Designing a minibinder against a TipAS domain protein

The target is a bacterial protein containing a TipAS antibiotic-recognition domain, and the sequence used here may cover just one domain. The site is mostly helical, with a mix of aromatic, aliphatic and charged side chains.

Target sequence: MNDQTQEMREYIKFWTKFSQKAEEILHEYNNLSDENKKKASTEAQQIFMAQGIAGVMEFTRNMALKNI

Starting design: SEEEEEEESEEEFRRLLKIQLRAMLGVISKWIRIVEILEEQSEDDPEARERLRRIRRILISLRQEVIEFLKAIEEAEEEEQ

Computed backbone of the complex, before any changes:
Amino acid sequence: MNDQTQEMREYIKFWTKFSQKAEEILHEYNNLSDENKKKASTEAQQIFMAQGIAGVMEFTRNMALKNI
Amino acid sequence: SEEEEEEESEEEFRRLLKIQLRAMLGVISKWIRIVEILEEQSEDDPEARERLRRIRRILISLRQEVIEFLKAIEEAEEEEQ
């Protein structure tokens, strides 16, 4: 019941919201037509970086949990 | 001592978290700009345009969540001074 526990709780709450919204983005992207996916192929690479950011956040969360 | 090690670990975790949150803001802002460009290019496909608008709204919401979390971390640090 210290500041570290509260920070971890806030991080988990943020991560949960982030992941839910990222899933909504992927749903909308996957429902774009093939023609529109071709238009966005270069920009779609940058959208796929959202999955990379989520992975980095999960790595950081796991490091914090391991240190507890 | 164990208290010193825990304090150093908490500071390092907070530092890394702020670095990552700031990097996320940059990436999300870039994605918002790209989605806006795609919306402009999709005038001939109303369904795609609407899906891109929904993506843009979600990205704006994500950016706000990151801003709010960064603000909460910074306010907690100010209270420690």

The binder has 81 residues and begins without a reliable placement on the target. All structures and binding outcomes here are computed rather than measured, so they may be mistaken. Each candidate makes swaps in the binder and is compared with the current lead, the best design so far.

1. The first candidate carries E10L in helix 1 and L62M in helix 2, where the old residues have no dependable contacts. It ranks higher than the start and becomes the current lead. M62 nestles among target F18, K21, A22 and I25, while L10 only grazes target Q4 and E7. A flexible methionine filling a largely nonpolar patch may anchor the binder, though the swaps are not tested separately.

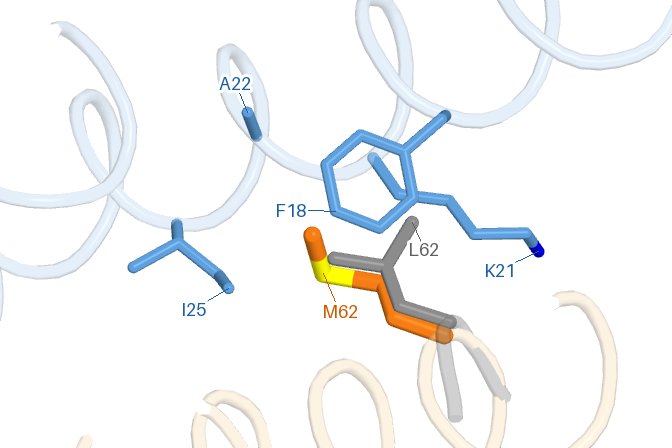
Binder swap L62M, with the old side chain in gray, the new one in orange, and target F18, K21, A22 and I25 in blue. Dashes in these pictures mark polar contacts in a single prediction; the text follows the consensus of the predictions, so the two can differ.

2. K30D and W31Q change neighbors in helix 1, where K30 has no regular partner and W31 rests on target M49. The candidate ranks lower. It can no longer be placed with confidence, possibly because of the reversed charge, the lost aromatic ring or both.

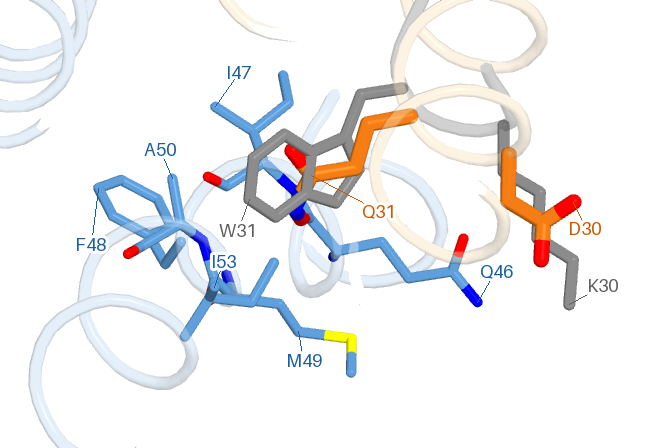
Binder swaps W31Q and K30D, with target Q46, I47, F48, M49, A50 and I53.

3. In helix 2, L52F replaces a leucine lying against target L32, and F69Y adds a hydroxyl to a ring touching target E10, Y11 and F14. This pair ranks far higher, and both swaps carry forward. F52 stays on target L32, and Y69 keeps only target F14. Elsewhere, binder K30, W31 and L38 gain contacts with target I47, G52 and E43, respectively. The benefit may come from better seating of the whole binder, since the swapped positions gain no partners themselves.

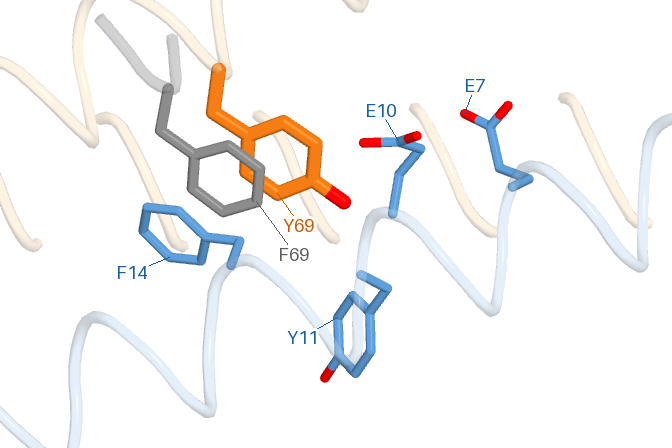
Binder swap F69Y, with target E7, E10, Y11 and F14.

4. This candidate combines F13W, Q20L and W31L in helix 1 with Y69R in helix 2. In the current lead, F13 touches target Y11, Q20 meets target W15, W31 covers target G52, I53 and V56, and Y69 lies on target F14. The combination ranks lower. W13 reaches target M8, Y11 and T60, L20 moves to target V56, and L31 to target Q46 and I47. R69 keeps target F14 and adds salt bridges to target E7 and E10. However, binder M24 loses target W15 and binder K30 loses target I47, so the rearrangement may cost more than the new contacts return.

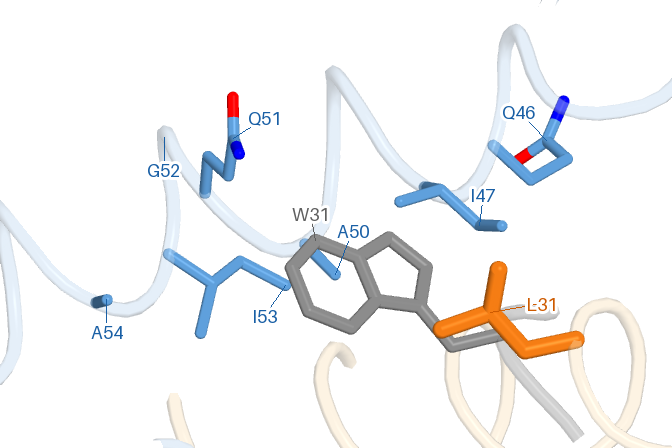
Binder swap W31L, with target Q46, I47, G52, I53 and their neighbors.

5. W31Y alters the ring over target G52, I53 and V56, while I58D puts an acid in helix 2 where isoleucine meets target K21, E24 and I25. The result ranks far lower. The binder shifts, taking Y31 to target F18, I25 and F48, and D58 holds only target K21, with a salt bridge. That pairing probably fails to repay the lost nonpolar contact, especially near the acidic target E24.

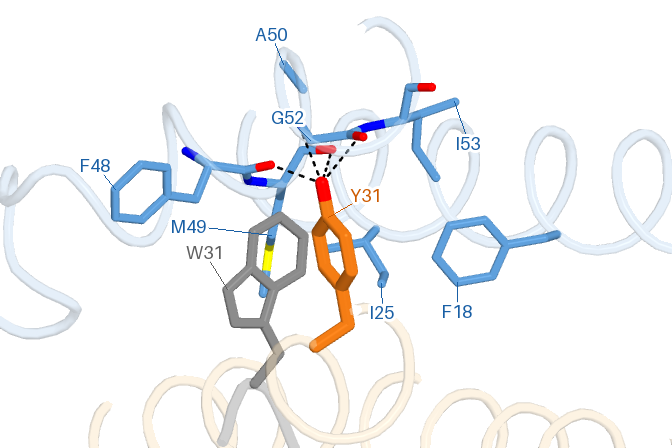
Binder swap W31Y, with target F18, I25, F48, G52, I53 and their neighbors.

6. L17V shortens a helix 1 side chain resting on target Y11, and I58N puts an amide in place of the isoleucine against target K21, E24 and I25. The candidate ranks lower than the current lead. V17 still reaches target Y11, but N58 retains only target I25. Position 58 seems to suit a hydrophobic group that can lie along the carbon stems of charged side chains, although the smaller valine may also contribute.

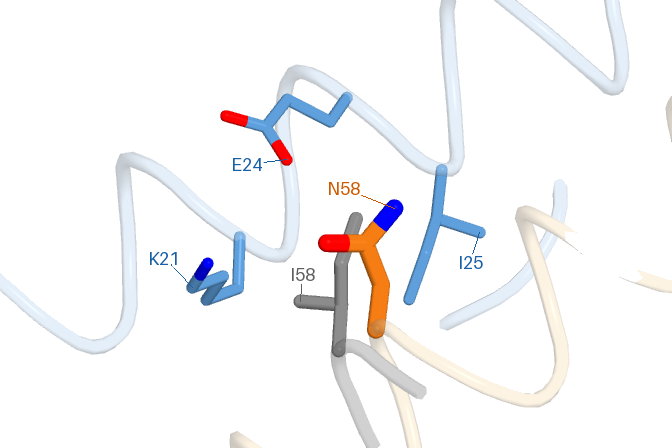
Binder swap I58N, with target K21, E24 and I25.

7. Here L10H, W31K and I37R in helix 1 accompany M62F. Beforehand, L10 grazes target Q4 and E7, W31 covers target G52, I53 and V56, I37 brushes target E43, and M62 sits among target F18, K21, A22 and I25. Together the swaps rank far lower. H10 meets target Q4, R37 finds no lasting partner, and K31 lies along target Q46, I47 and M49, hydrogen bonding to the Q46 backbone. F62 keeps only target F18 and K21. Its rigid ring may fit less well than methionine, but two added positive charges cloud that reading.

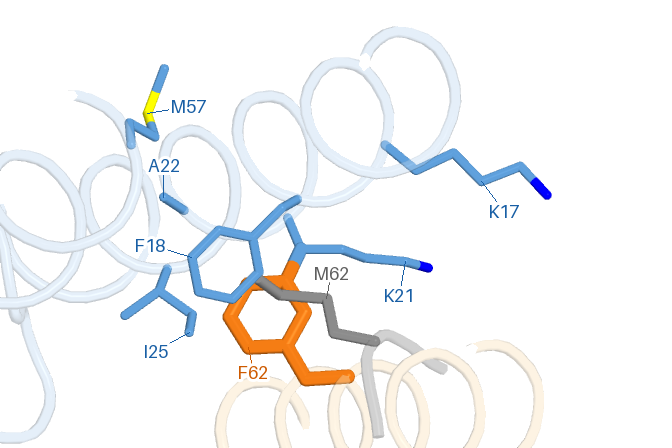
Binder swap M62F, with target K17, F18, K21, A22, I25 and M57.

8. The swaps are E6D and L38G in helix 1, and I58A and E65R in helix 2. E6 brushes target Q4, L38 lies across target K39, A40 and E43, I58 meets target K21, E24 and I25, and E65 forms a salt bridge with target K17. This candidate ranks lower. D6 makes a backbone hydrogen bond to target Q4, but G38 only skims target K39 and A40, A58 loses target E24, and R65 gives up the salt bridge. Lost bulk and a positive charge facing target K17 are plausible costs.

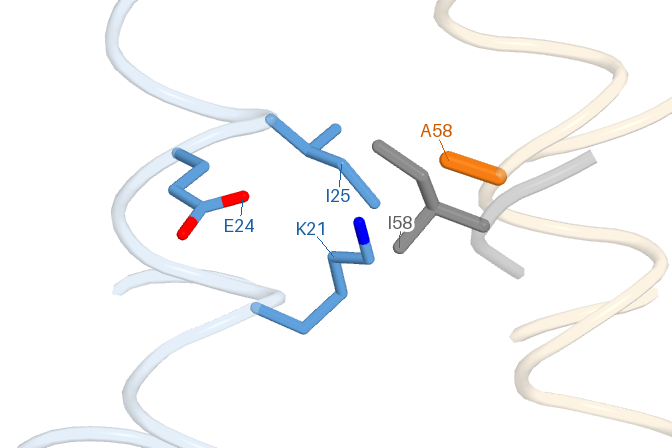
Binder swap I58A, with target K21, E24 and I25.

9. K30N replaces a lysine lying along target I47 and F48, and W31L removes the ring over target G52, I53 and V56. The candidate ranks about level, so the current lead stays. N30 keeps both partners and adds a hydrogen bond to target Q51, while L31 has no persistent contact. The tryptophan appears dispensable here, unless gains such as the new hydrogen bond offset its loss.

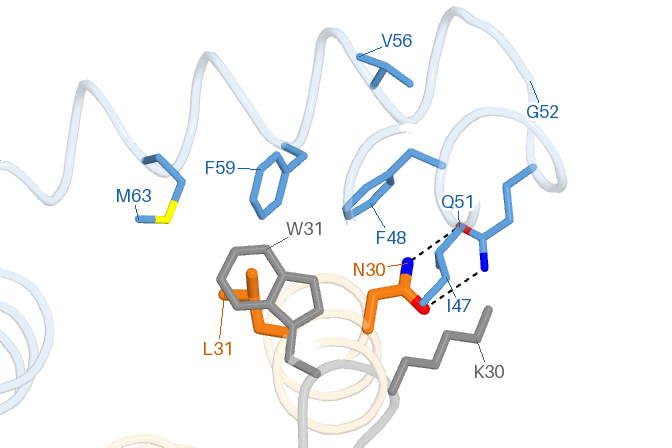
Binder swaps W31L and K30N, with target I47, F48, Q51, G52, V56 and nearby residues.

10. L17R and L21R replace helix 1 leucines that touch target Y11 and F14, respectively. In helix 2, R51K changes an arginine that pairs with target E28 and leans on target N31 and L32, and I55A trims a contact with target I25 and E28. The set ranks far lower. No reliable binding arrangement emerges, and a likely cause is the cost of burying two charges against the target's aromatic rings, perhaps compounded by the helix 2 swaps.

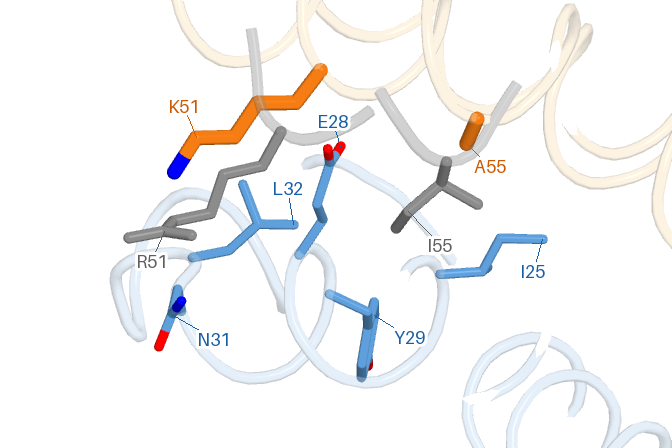
Binder swaps R51K and I55A, with target I25, E28, Y29, N31 and L32.

11. I34L changes the branching of a helix 1 residue against target E43 and I47, and M62L restores the starting leucine where methionine meets target F18, K21, A22 and I25. The pair ranks lower. L34 now touches target E43 and A44, and L62 reaches only target F18 and K21, as phenylalanine does in candidate 7. Both swaps preserve hydrophobicity, which suggests that shape matters too.

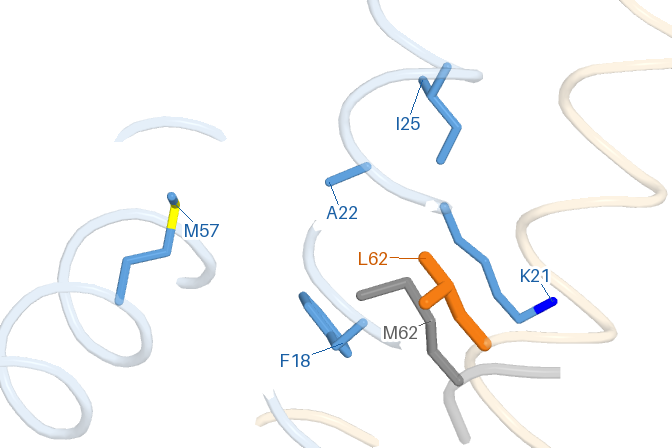
Binder swap M62L, with target F18, K21, A22, I25 and M57.

12. This candidate has M24Y in helix 1, D45S in the loop, and A48I and I58H in helix 2. M24 rests on target W15 and F18, D45 hydrogen bonds to target N36, A48 skims target L32 and N36, and I58 meets target K21, E24 and I25. It ranks far lower. The binder's placement becomes uncertain, so contacts cannot identify the cause, though crowding by larger side chains is one possibility.

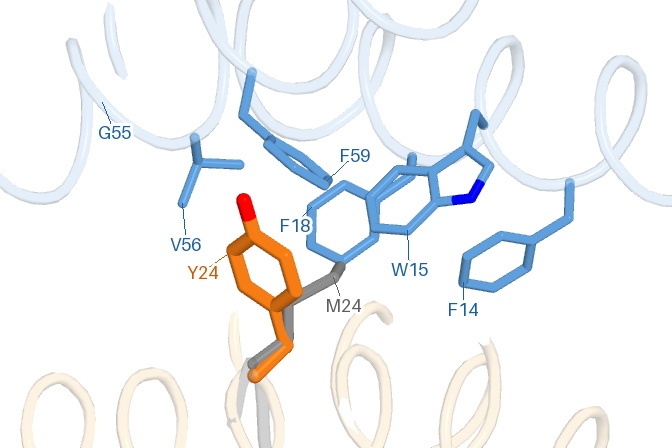
Binder swap M24Y, with target F14, W15, F18, G55, V56 and F59.

13. I37Y and A48V alter residues in light contact with the target, the first at target E43 and the second at target L32 and N36. With them come M62Q, in the patch around target F18 and A22, and V66Q, where valine lies against target F14 and F18. The candidate ranks far lower. It has no dependable pose, plausibly because two polar amides face aromatic surface that offers little hydrogen bonding.

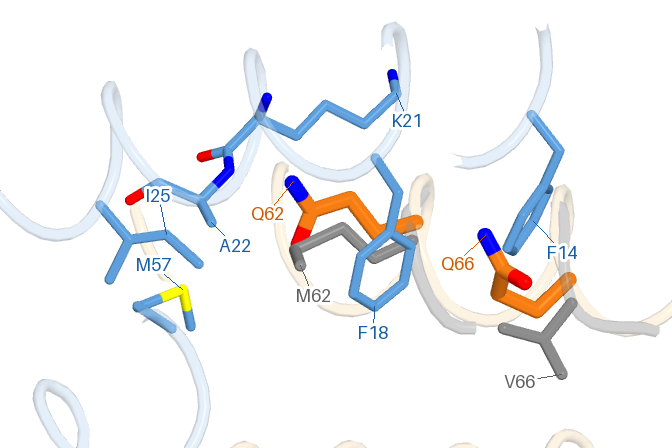
Binder swaps M62Q and V66Q, overlaid on the current lead's pose, with target F14, F18, K21, A22, I25 and M57.

14. Q41S shortens a helix 1 residue that brushes target E43, and M62R brings a charge to the position touching target F18, K21, A22 and I25. Against the current lead, this ranks far lower. The binder again lacks a settled placement. Arginine is the likelier cause, since it would enter a largely nonpolar patch beside the positive target K21, but it is not tested alone.

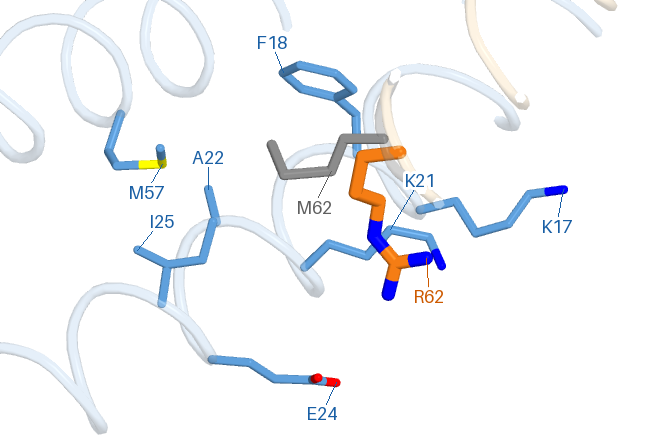
Binder swap M62R, overlaid on the current lead's pose, with target F18, K21, A22, I25 and nearby residues.

15. Q20L and M24I in helix 1 join E65D and A76K in helix 2. Q20 touches target W15, M24 rests on target W15 and F18, E65 pairs with target K17, and A76 has no regular partner. The candidate ranks higher and becomes the current lead with all four swaps. L20 lies on target W15, which binder L21 now also reaches, and I24 adds target V56 to the old contacts. D65 forms salt bridges with target K17 and K21, while K76 just grazes target E7 and E10. Better nonpolar cover of target W15 and added charge pairing may both help, even though binder M62 loses target I25.

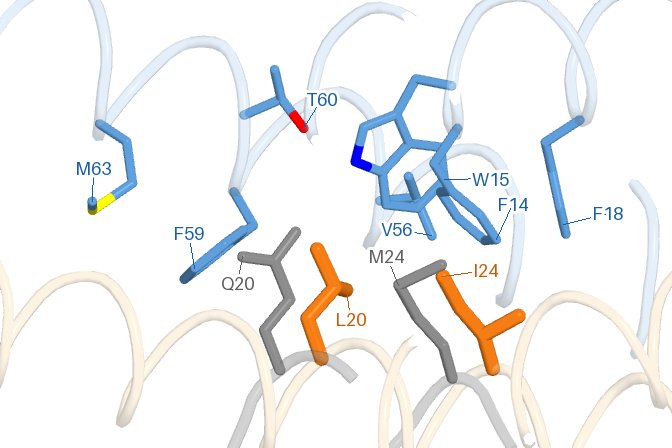
Binder swaps M24I and Q20L, with target F14, W15, F18, V56 and nearby residues.

16. E4A in helix 1 and E43R in the loop replace binder glutamates that have no lasting contact with the target. The ranking is essentially unchanged, and neither swap is kept. The new residues also find no steady partner, which probably explains why even a charge reversal matters little.

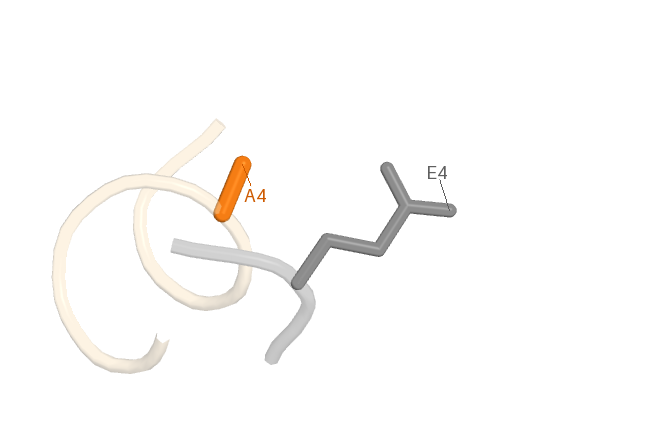
Binder swap E4A, with no target residue near enough to draw.

17. L17F, L20S and I34T in helix 1 come with R51L in helix 2. L17 touches target Y11, L20 covers target W15, I34 meets target E43, A44 and I47, and R51 pairs with target E28 while leaning on target N31 and L32. This candidate ranks far lower. F17 reaches target Y11 and F14, but S20 loses its contact and T34 only brushes target E43. L51 keeps target N31 and L32 without the salt bridge. Thinner hydrophobic packing and the lost charge pair probably outweigh what the phenylalanine adds.

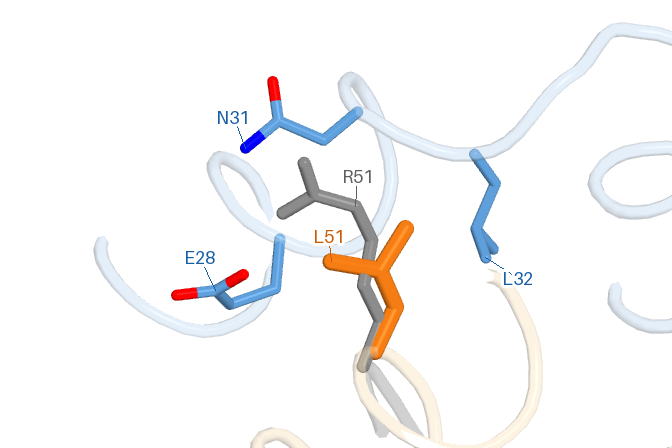
Binder swap R51L, with target E28, N31 and L32.

The best design overall is candidate 15, which carries E10L, Q20L, M24I, L52F, L62M, E65D, F69Y and A76K. It ranks far higher than the start, and its interface is predicted with confidence.

Final design: SEEEEEEESLEEFRRLLKILLRAILGVISKWIRIVEILEEQSEDDPEARERFRRIRRILISMRQDVIEYLKAIEEKEEEEQ

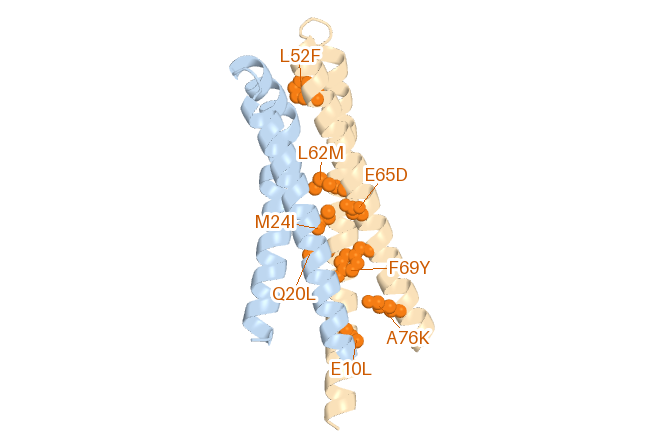
The final complex, with the target in pale blue, the binder in pale orange, and side chains that differ from the start as orange spheres.

The predictions favor two helices that present a closely fitted hydrophobic face to target Y11, F14, W15 and F18. On binder helix 1, this means an aromatic F13 and aliphatic side chains at 17, 20, 21, 24 and 28, with V27, I34 and L38 extending the contact to the target stretch from K39 to F48. On helix 2, they favor methionine at 62, branched nonpolar residues at 55, 58 and 66, and the aromatic combination of F52 and Y69. Around this core, binder D65 pairs with target K17 and K21, binder R51 and R54 with target E28, and binder R14 with target E7.

Because every candidate combines swaps, preferences at single positions remain inferences. The predictions weigh against polar or charged residues in the hydrophobic face, against shrinking binder positions 38 and 58, and against replacing M62 even with leucine or phenylalanine. They leave more freedom at binder positions 4 and 43, and they tolerate asparagine at 30 together with leucine at 31.